The target is a DUF3883 domain-containing protein from an unclassified Mesorhizobium.

Here is its sequence: MDRDQKVGARGEEIVYRAELERVRLLGHGEPEKHVIWVSRTHPGADHDIRSIDKEGKPLWLEVKSTMGVDGRFEWPQREFEKALRERDQYILWRVYEAHTTHPIAKPFANPAGLLERCMLRVD

And here is our starting minibinder: MSRIERILARAEATGLLTVRVRRDDDGDATYTITFPDLSDGDDEDPFERFARRYERRLERARR

Predicted structure:
Amino acid sequence: MDRDQKVGARGEEIVYRAELERVRLLGHGEPEKHVIWVSRTHPGADHDIRSIDKEGKPLWLEVKSTMGVDGRFEWPQREFEKALRERDQYILWRVYEAHTTHPIAKPFANPAGLLERCMLRVD
Amino acid sequence: MSRIERILARAEATGLLTVRVRRDDDGDATYTITFPDLSDGDDEDPFERFARRYERRLERARR
């Protein structure tokens, strides 16, 4: 596994564990039944982690990791298409310094919608 | 041009990001999205900065 794959897997683990705790605190019970690390078993999936929001609706989490703080990431077409379909229920997680003891993880809901709003007819 | 490509081209035209496209043998695309350099010590996530700056641009245009 090359370095990019190891950083990516580490970032996914960080988000997965954080999601388990978030769902546990929501009080849904049995967080492992609601938070599924899909990409670990299905690497061709259009999202990395499935979770739920506070109302129990599905969330589709995509994790983009980096060793530093640069803003560059790759977005495969399949994942972008999922983001367009799921809108506010699709969460882009940016994980910085994933290989360290103090990684930084930040969520962004509806990232495709953000980019799509740049298509607005602005005067 | 696909819907995704139109979205990304318009986003790139803002000057707030750049996009590169790579295609595999099956024709499936992977988009590399790069935000401006953040090495000046700014802690703000570049995607969050893009969102905030774009919203401010839209607000100013409404005046």

Everything we say about structures and binding comes from computation, with nothing measured.

## Candidate 1

Introduce L8F, Y31S and A51T into the binder, and what you get is a large decline in predicted binding. In the starting design, our parent for now, L8 rests on target F80, A51 on target L114, and Y31 on target Q77 while pairing backbones with target W75. The candidate cannot be placed reliably, so we have no new contacts to tell us which change matters. We keep the parent.

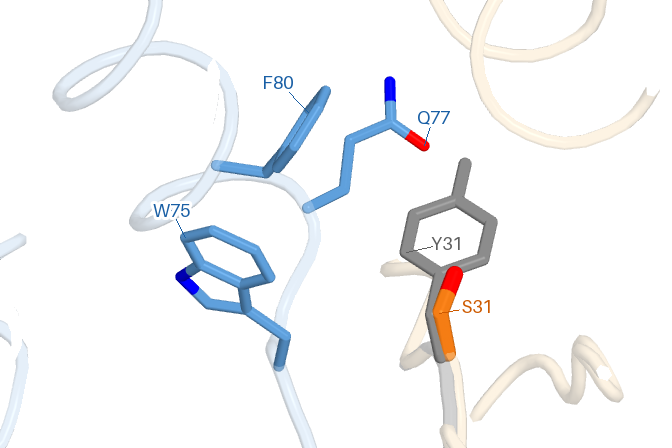
Y31S beside target W75, Q77 and F80, with the old side chain gray, the new one orange and target residues blue. In every panel, a dashed line is a polar contact in that particular model; the text counts only contacts that most of the models share.

## Candidate 2

In the predictions, R10L with F50V appears roughly neutral. Binder L10 still touches target M119 but lacks arginine's hydrogen bond to that backbone. Binder V50 keeps target L114 and C118 while losing L115. Perhaps the remaining hydrophobic contact is enough. The parent stays.

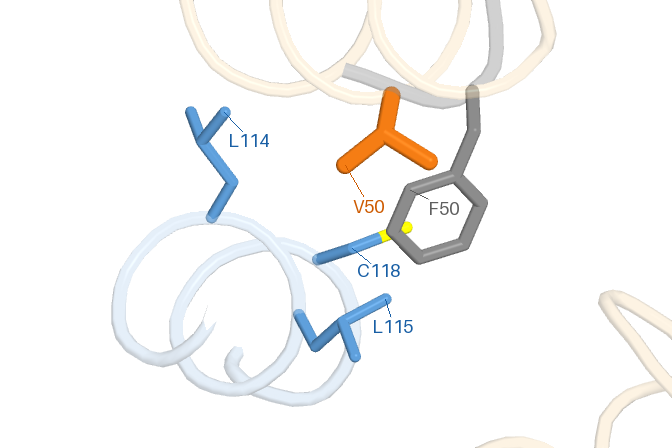
F50V with target L114, L115 and C118.

## Candidate 3

What R22K and T34Y produce is essentially unaltered predicted binding. Binder position 22 gives up its salt bridge to target E74, while the new tyrosine lies against target R72, which threonine only grazed. These effects may cancel, or both may be small. Neither change is kept.

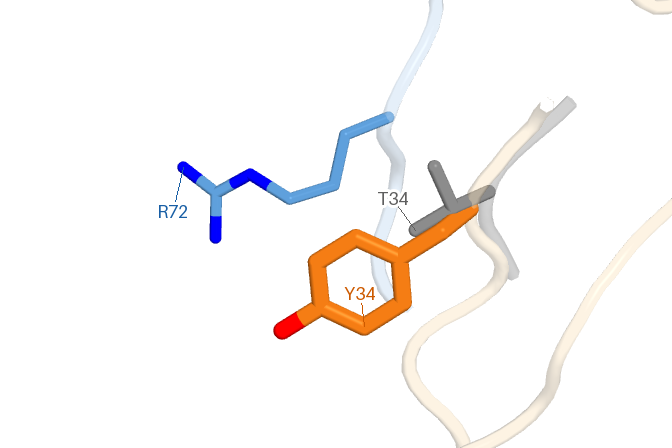
T34Y next to target R72.

## Candidate 4

In the F35M and F47L variant, modelled recognition of the target improves. Both side chains actually touch less: M35 loses the ring's packing on target G71 and F73, and L47 keeps target F108 and L114 but loses P111. Now look along the binder's loop. D37 meets target V69, and L38 forms a backbone hydrogen bond with it. Removing one or both rings may let that loop settle. This becomes the parent.

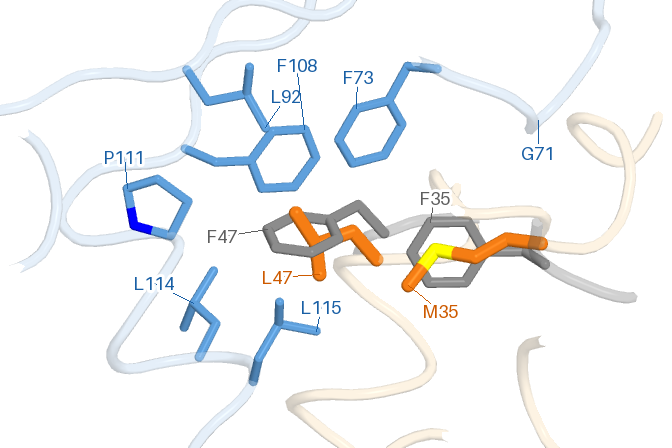
F35M and F47L among target G71, F73, F108, P111 and L114.

## Candidate 5

Next we evaluate I7R with L58V. This binder is predicted to bind far more weakly than the parent. Binder I7 sat against target L115, E116 and M119. Arginine makes a salt bridge to E116, but binder R3 loses its own, and the new charge lies near positive target R87. Meanwhile, the shorter V58 lets go of target R117 and L120. Either site could explain the decline, and we discard both changes.

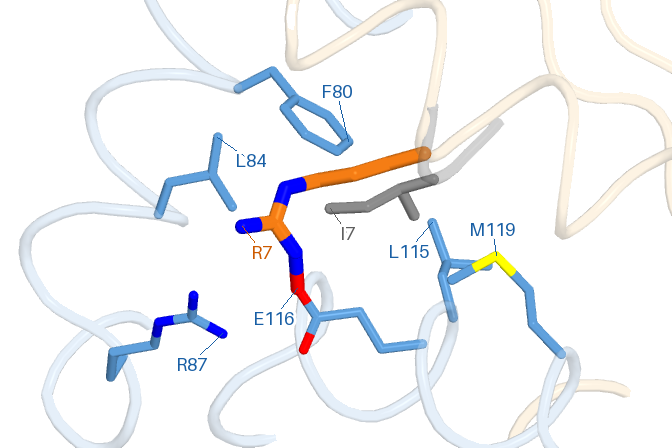
I7R amid target L84, R87, L115, E116 and M119.

## Candidate 6

Together, R3L, D28L and D45T seem to enhance predicted affinity. Binder L3 touches target M119, shedding both a salt bridge to target E116 and a likely repulsion from target R87. Position 28 remains peripheral. Binder T45 keeps only target K106, surrendering contacts that include a salt bridge to R94 and a hydrogen bond to Y96. Elsewhere, the binder's first helix gains packing on target L84 and C118, which may outweigh those losses. We carry all three changes forward.

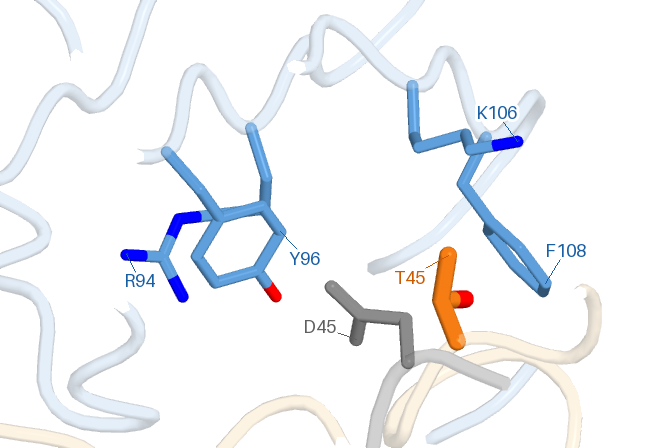
D45T with target R94, Y96, K106 and F108.

## Candidate 7

Introduce R6W and I7L, and you get a steep fall in computed binding. Tryptophan packs against target M119, which arginine hardly reached. But L7 exchanges target L84 and L115 for F80, and binder R10 and A11 come off target C118. The helix may be sitting less snugly, so an added contact is no guarantee. The parent stands.

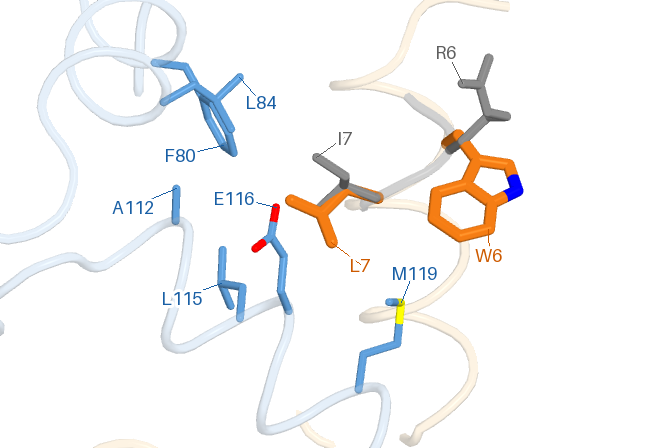
R6W and I7L near target F80, L84, L115, E116 and M119.

## Candidate 8

By the calculations, I7L with T30E appears to compromise binding badly. Binder L7 again misses target L84. Binder E30 loses threonine's contact with target P76 and puts a negative charge beside target E74, whose salt bridge to binder R22 disappears. Repulsion is plausible, though I7L is a suspect here too. We keep neither.

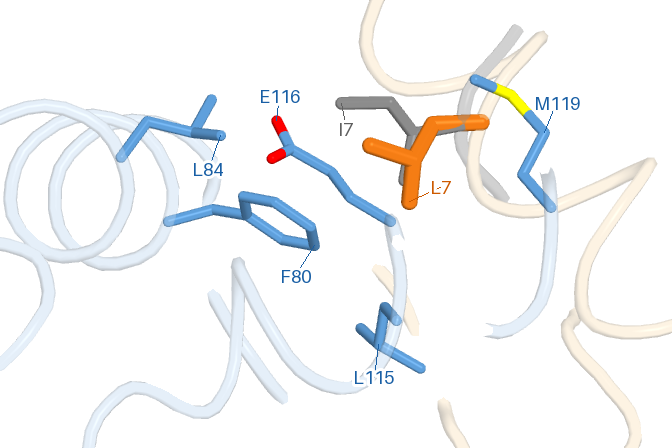
I7L surrounded by target F80, L84, L115, E116 and M119.

## Candidate 9

What R10A and Y54V produce is much tighter predicted binding. Alanine retains arginine's contacts with target C118 and M119. Valine leaves target R117 and C118, giving up a hydrogen bond, and settles on target L114. Binder T14 now reaches target C118, and binder L58 reaches target L120. Smaller side chains may let both helices fit around this stretch, though we cannot divide the credit. This is our new parent.

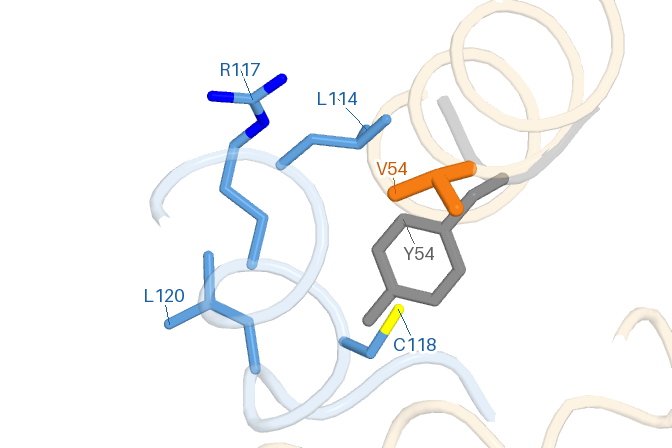
Y54V beside target L114, R117, C118 and L120.

## Candidate 10

In the T14L and P36N variant, predicted recognition is far poorer than in the parent. Leucine touches target C118, as threonine did. Asparagine loses proline's glancing contact with target G71, and neighbouring binder D37 leaves target V69. Proline may have held the loop in shape, or leucine may crowd the helix. We drop both.

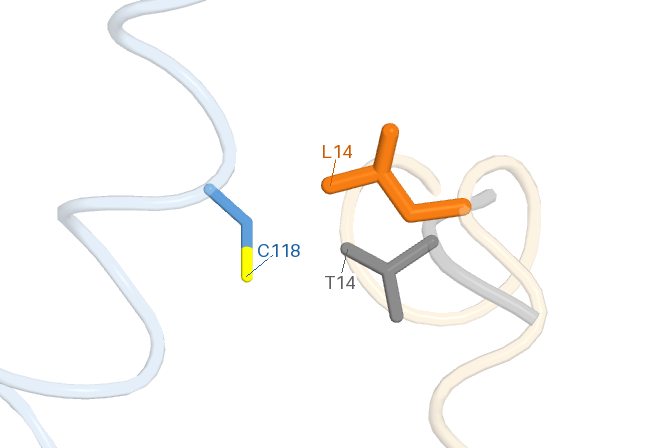
T14L against target C118.

## Candidate 11

Now take T32F with I33M. This binder is expected to bind much more weakly. Position 32 switches from target R72 to E74, and binder R22 loses its salt bridge there. Methionine keeps the backbone pairing and packing with target F73 and adds W75 and F80, yet binder D37 comes off target V69. Extra bulk on this strand may disturb its neighbours. The parent remains.

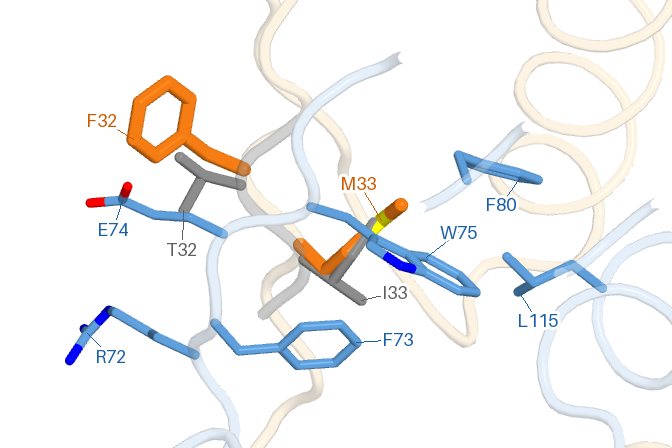
T32F and I33M with target R72, F73, E74, W75 and F80.

## Candidate 12

Y31W with F50W seems to diminish modelled affinity sharply. Both tryptophans preserve the earlier contacts, and W31 adds target F80. Elsewhere, binder A11 loses target C118 and binder A61 loses target V122. The larger rings might prop the surfaces apart, but their own contacts do not explain the drop. We stay with the parent.

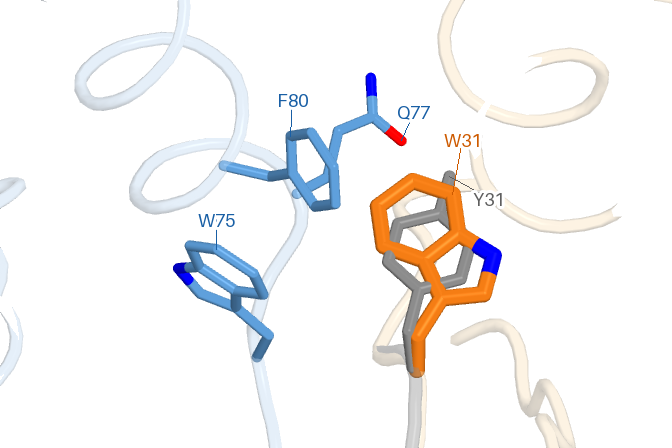
Y31W near target W75, Q77 and F80.

## Candidate 13

Introduce L8M and T30M, and you get no real shift in predicted binding. Binder M8 keeps target F80 and adds L115, which binder F50 loses. Binder M30 covers target E74 and P76, just as threonine did. Flexible, uncharged methionine seems tolerated at both sites, but we keep the parent.

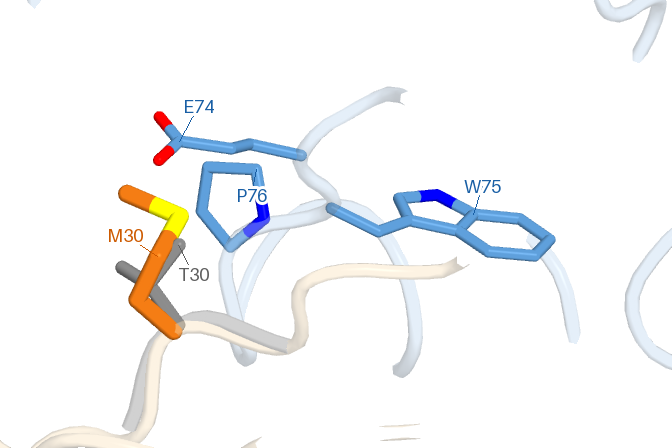
T30M alongside target E74, W75 and P76.

## Candidate 14

In the predictions, R23Q, T32S and I33S together appear to compromise binding severely. Binder R23 only brushed target Q77, whereas T32 packed against target R72 and I33 against target F73. No trustworthy arrangement emerges for the candidate. Serine offers little packing and favors strands less, so a weakened pairing strand is a reasonable guess. We discard all three.

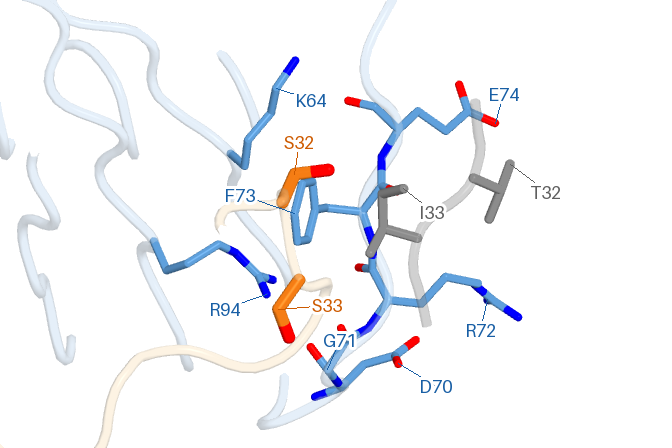
T32S and I33S, overlaid on the parent's pose, near target R72, F73 and E74.

## Candidate 15

What I33V, D37S and L38G produce is weaker computed binding. Valine preserves the backbone bond and packing with target F73, which points our suspicion toward the loop. There, S37 loses aspartate's hydrogen bond to target G71. Glycine loses everything leucine had: the backbone bond to target V69 and the packing against V69, Y96 and I104. The parent stays.

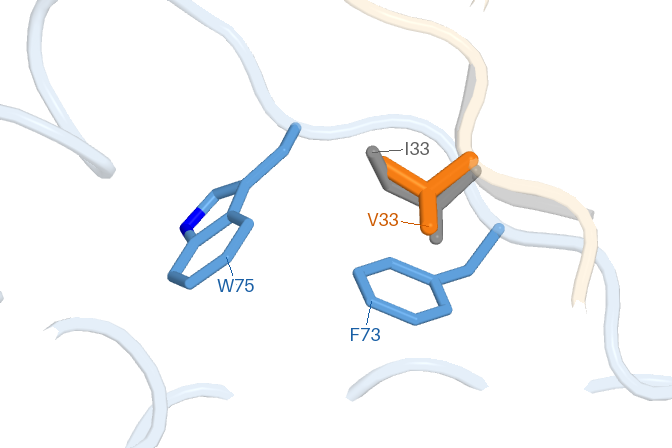
I33V beside target F73 and W75.

## Candidate 16

In the L3R and L38I variant, predicted recognition about equals the parent's. Binder L3 had no lasting contact in this parent, and arginine restores the salt bridge to target E116 with no evident net benefit. Isoleucine reproduces leucine's contacts with target V69, Y96 and I104, suggesting that either hydrophobic shape can fit. We adopt neither change.

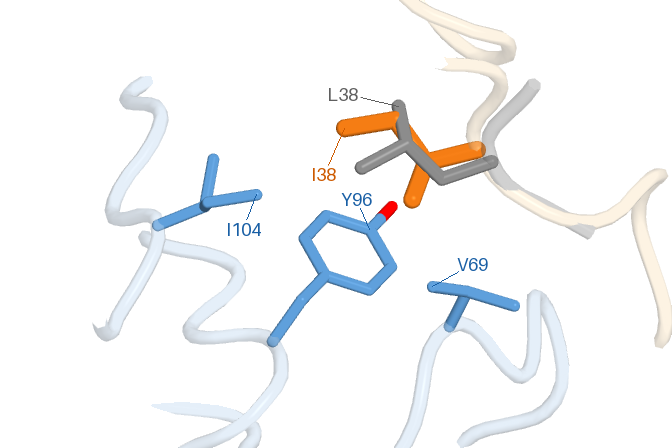
L38I among target V69, Y96 and I104.

## Candidate 17

We evaluate M35F, L38I and E55N. This binder is predicted to bind far more weakly. Phenylalanine packs on target G71 and F73, replacing methionine's backbone bond to G71. Binder D37 loses its hold and I38 disengages, while N55 merely skims target R117, where glutamate had no steady contact. Since I38 fitted in the previous candidate, the restored ring is the likelier cause of the loop's release. We keep the parent.

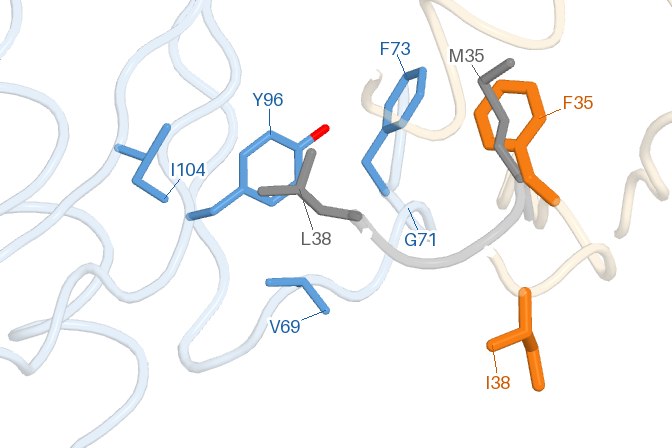
M35F and L38I with target V69, G71, F73, Y96 and I104.

## Candidate 18

P46I with E48D seems to reduce predicted affinity greatly. Binder position 46 stays at the fringe of target Y96, and D48 touches target F108 as glutamate did. Binder F50 loses target C118, but the contacts offer little explanation. Proline often suits the start of a helix, and glutamate favors helices more than aspartate, so the binder's own shape may suffer. Neither change is kept.

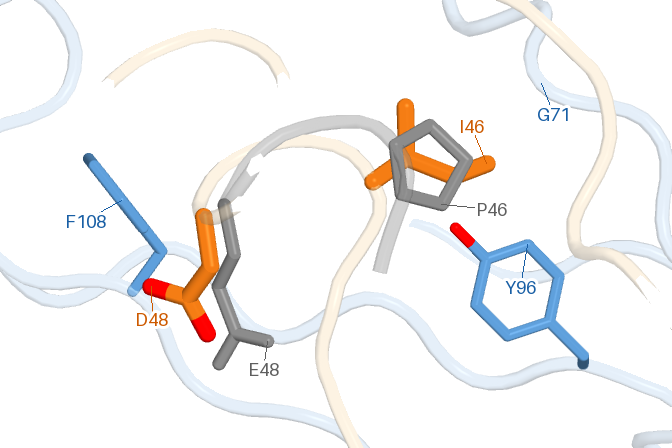
P46I and E48D near target G71, Y96 and F108.

## Candidate 19

Introduce L38D, T45D and L47F, and what you get is a large decline in modelled binding. Binder D45 regains its hydrogen bond to target Y96, and F47 spreads beyond target F108 onto F73, L92, P111 and L114. But D38 abandons the hydrophobic patch that leucine occupied, and binder D37 leaves target V69 and G71. Losing the loop apparently outweighs the gains, and the parent stands.

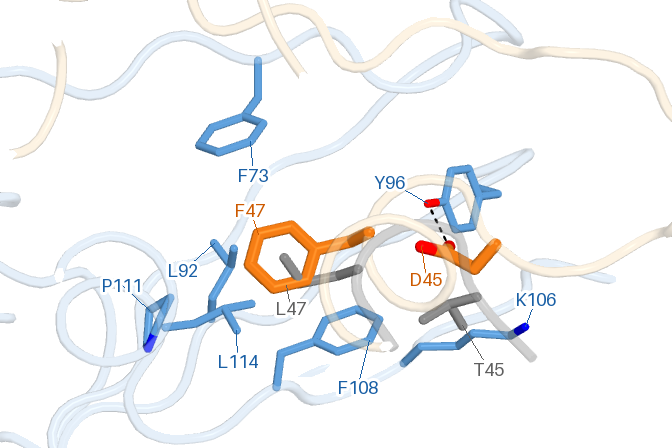
T45D and L47F among target F73, L92, Y96, K106, F108 and L114.

## What the predictions favor

The best design overall is candidate 9, predicted to bind far better than the start. It carries R3L, R10A, D28L, F35M, D45T, F47L and Y54V.

Here is its sequence: MSLIERILAAAEATGLLTVRVRRDDDGLATYTITMPDLSDGDDETPLERFARRVERRLERARR

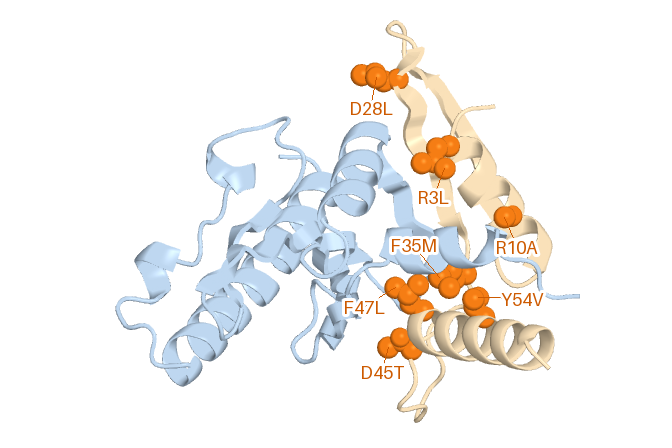
The whole final complex, with the target pale blue, the binder pale orange and side chains that differ from the start as orange spheres.

So what does this target want? Our changes came in groups, so preferences at single positions are inferences. First, the predictions favor a binder strand whose positions 29, 31 and 33 pair backbones with target Q77, W75 and F73. They favor keeping Y31, T32 and I33, with an uncharged residue at 30 beside target E74.

Second, they favor a loop lying along target V69 and G71. That goes with binder M35, P36 and D37, leucine at nearby 47, and leucine or isoleucine at 38 to cover target V69, Y96 and I104.

Third, they favor closely fitting hydrophobic helix faces: binder I7 against target L84, L115 and M119, small residues at 10 and 54 near target C118 and L114, and binder L58 reaching target L120.

The predictions argue against combinations that replace I7, put glycine or aspartate at 38, strip the strand down to serines, or alter P46 and E48. They also discourage extra aromatic bulk around 31, 32, 35, 47 and 50. Modest side chains that let strand, loop and helices engage together fare best.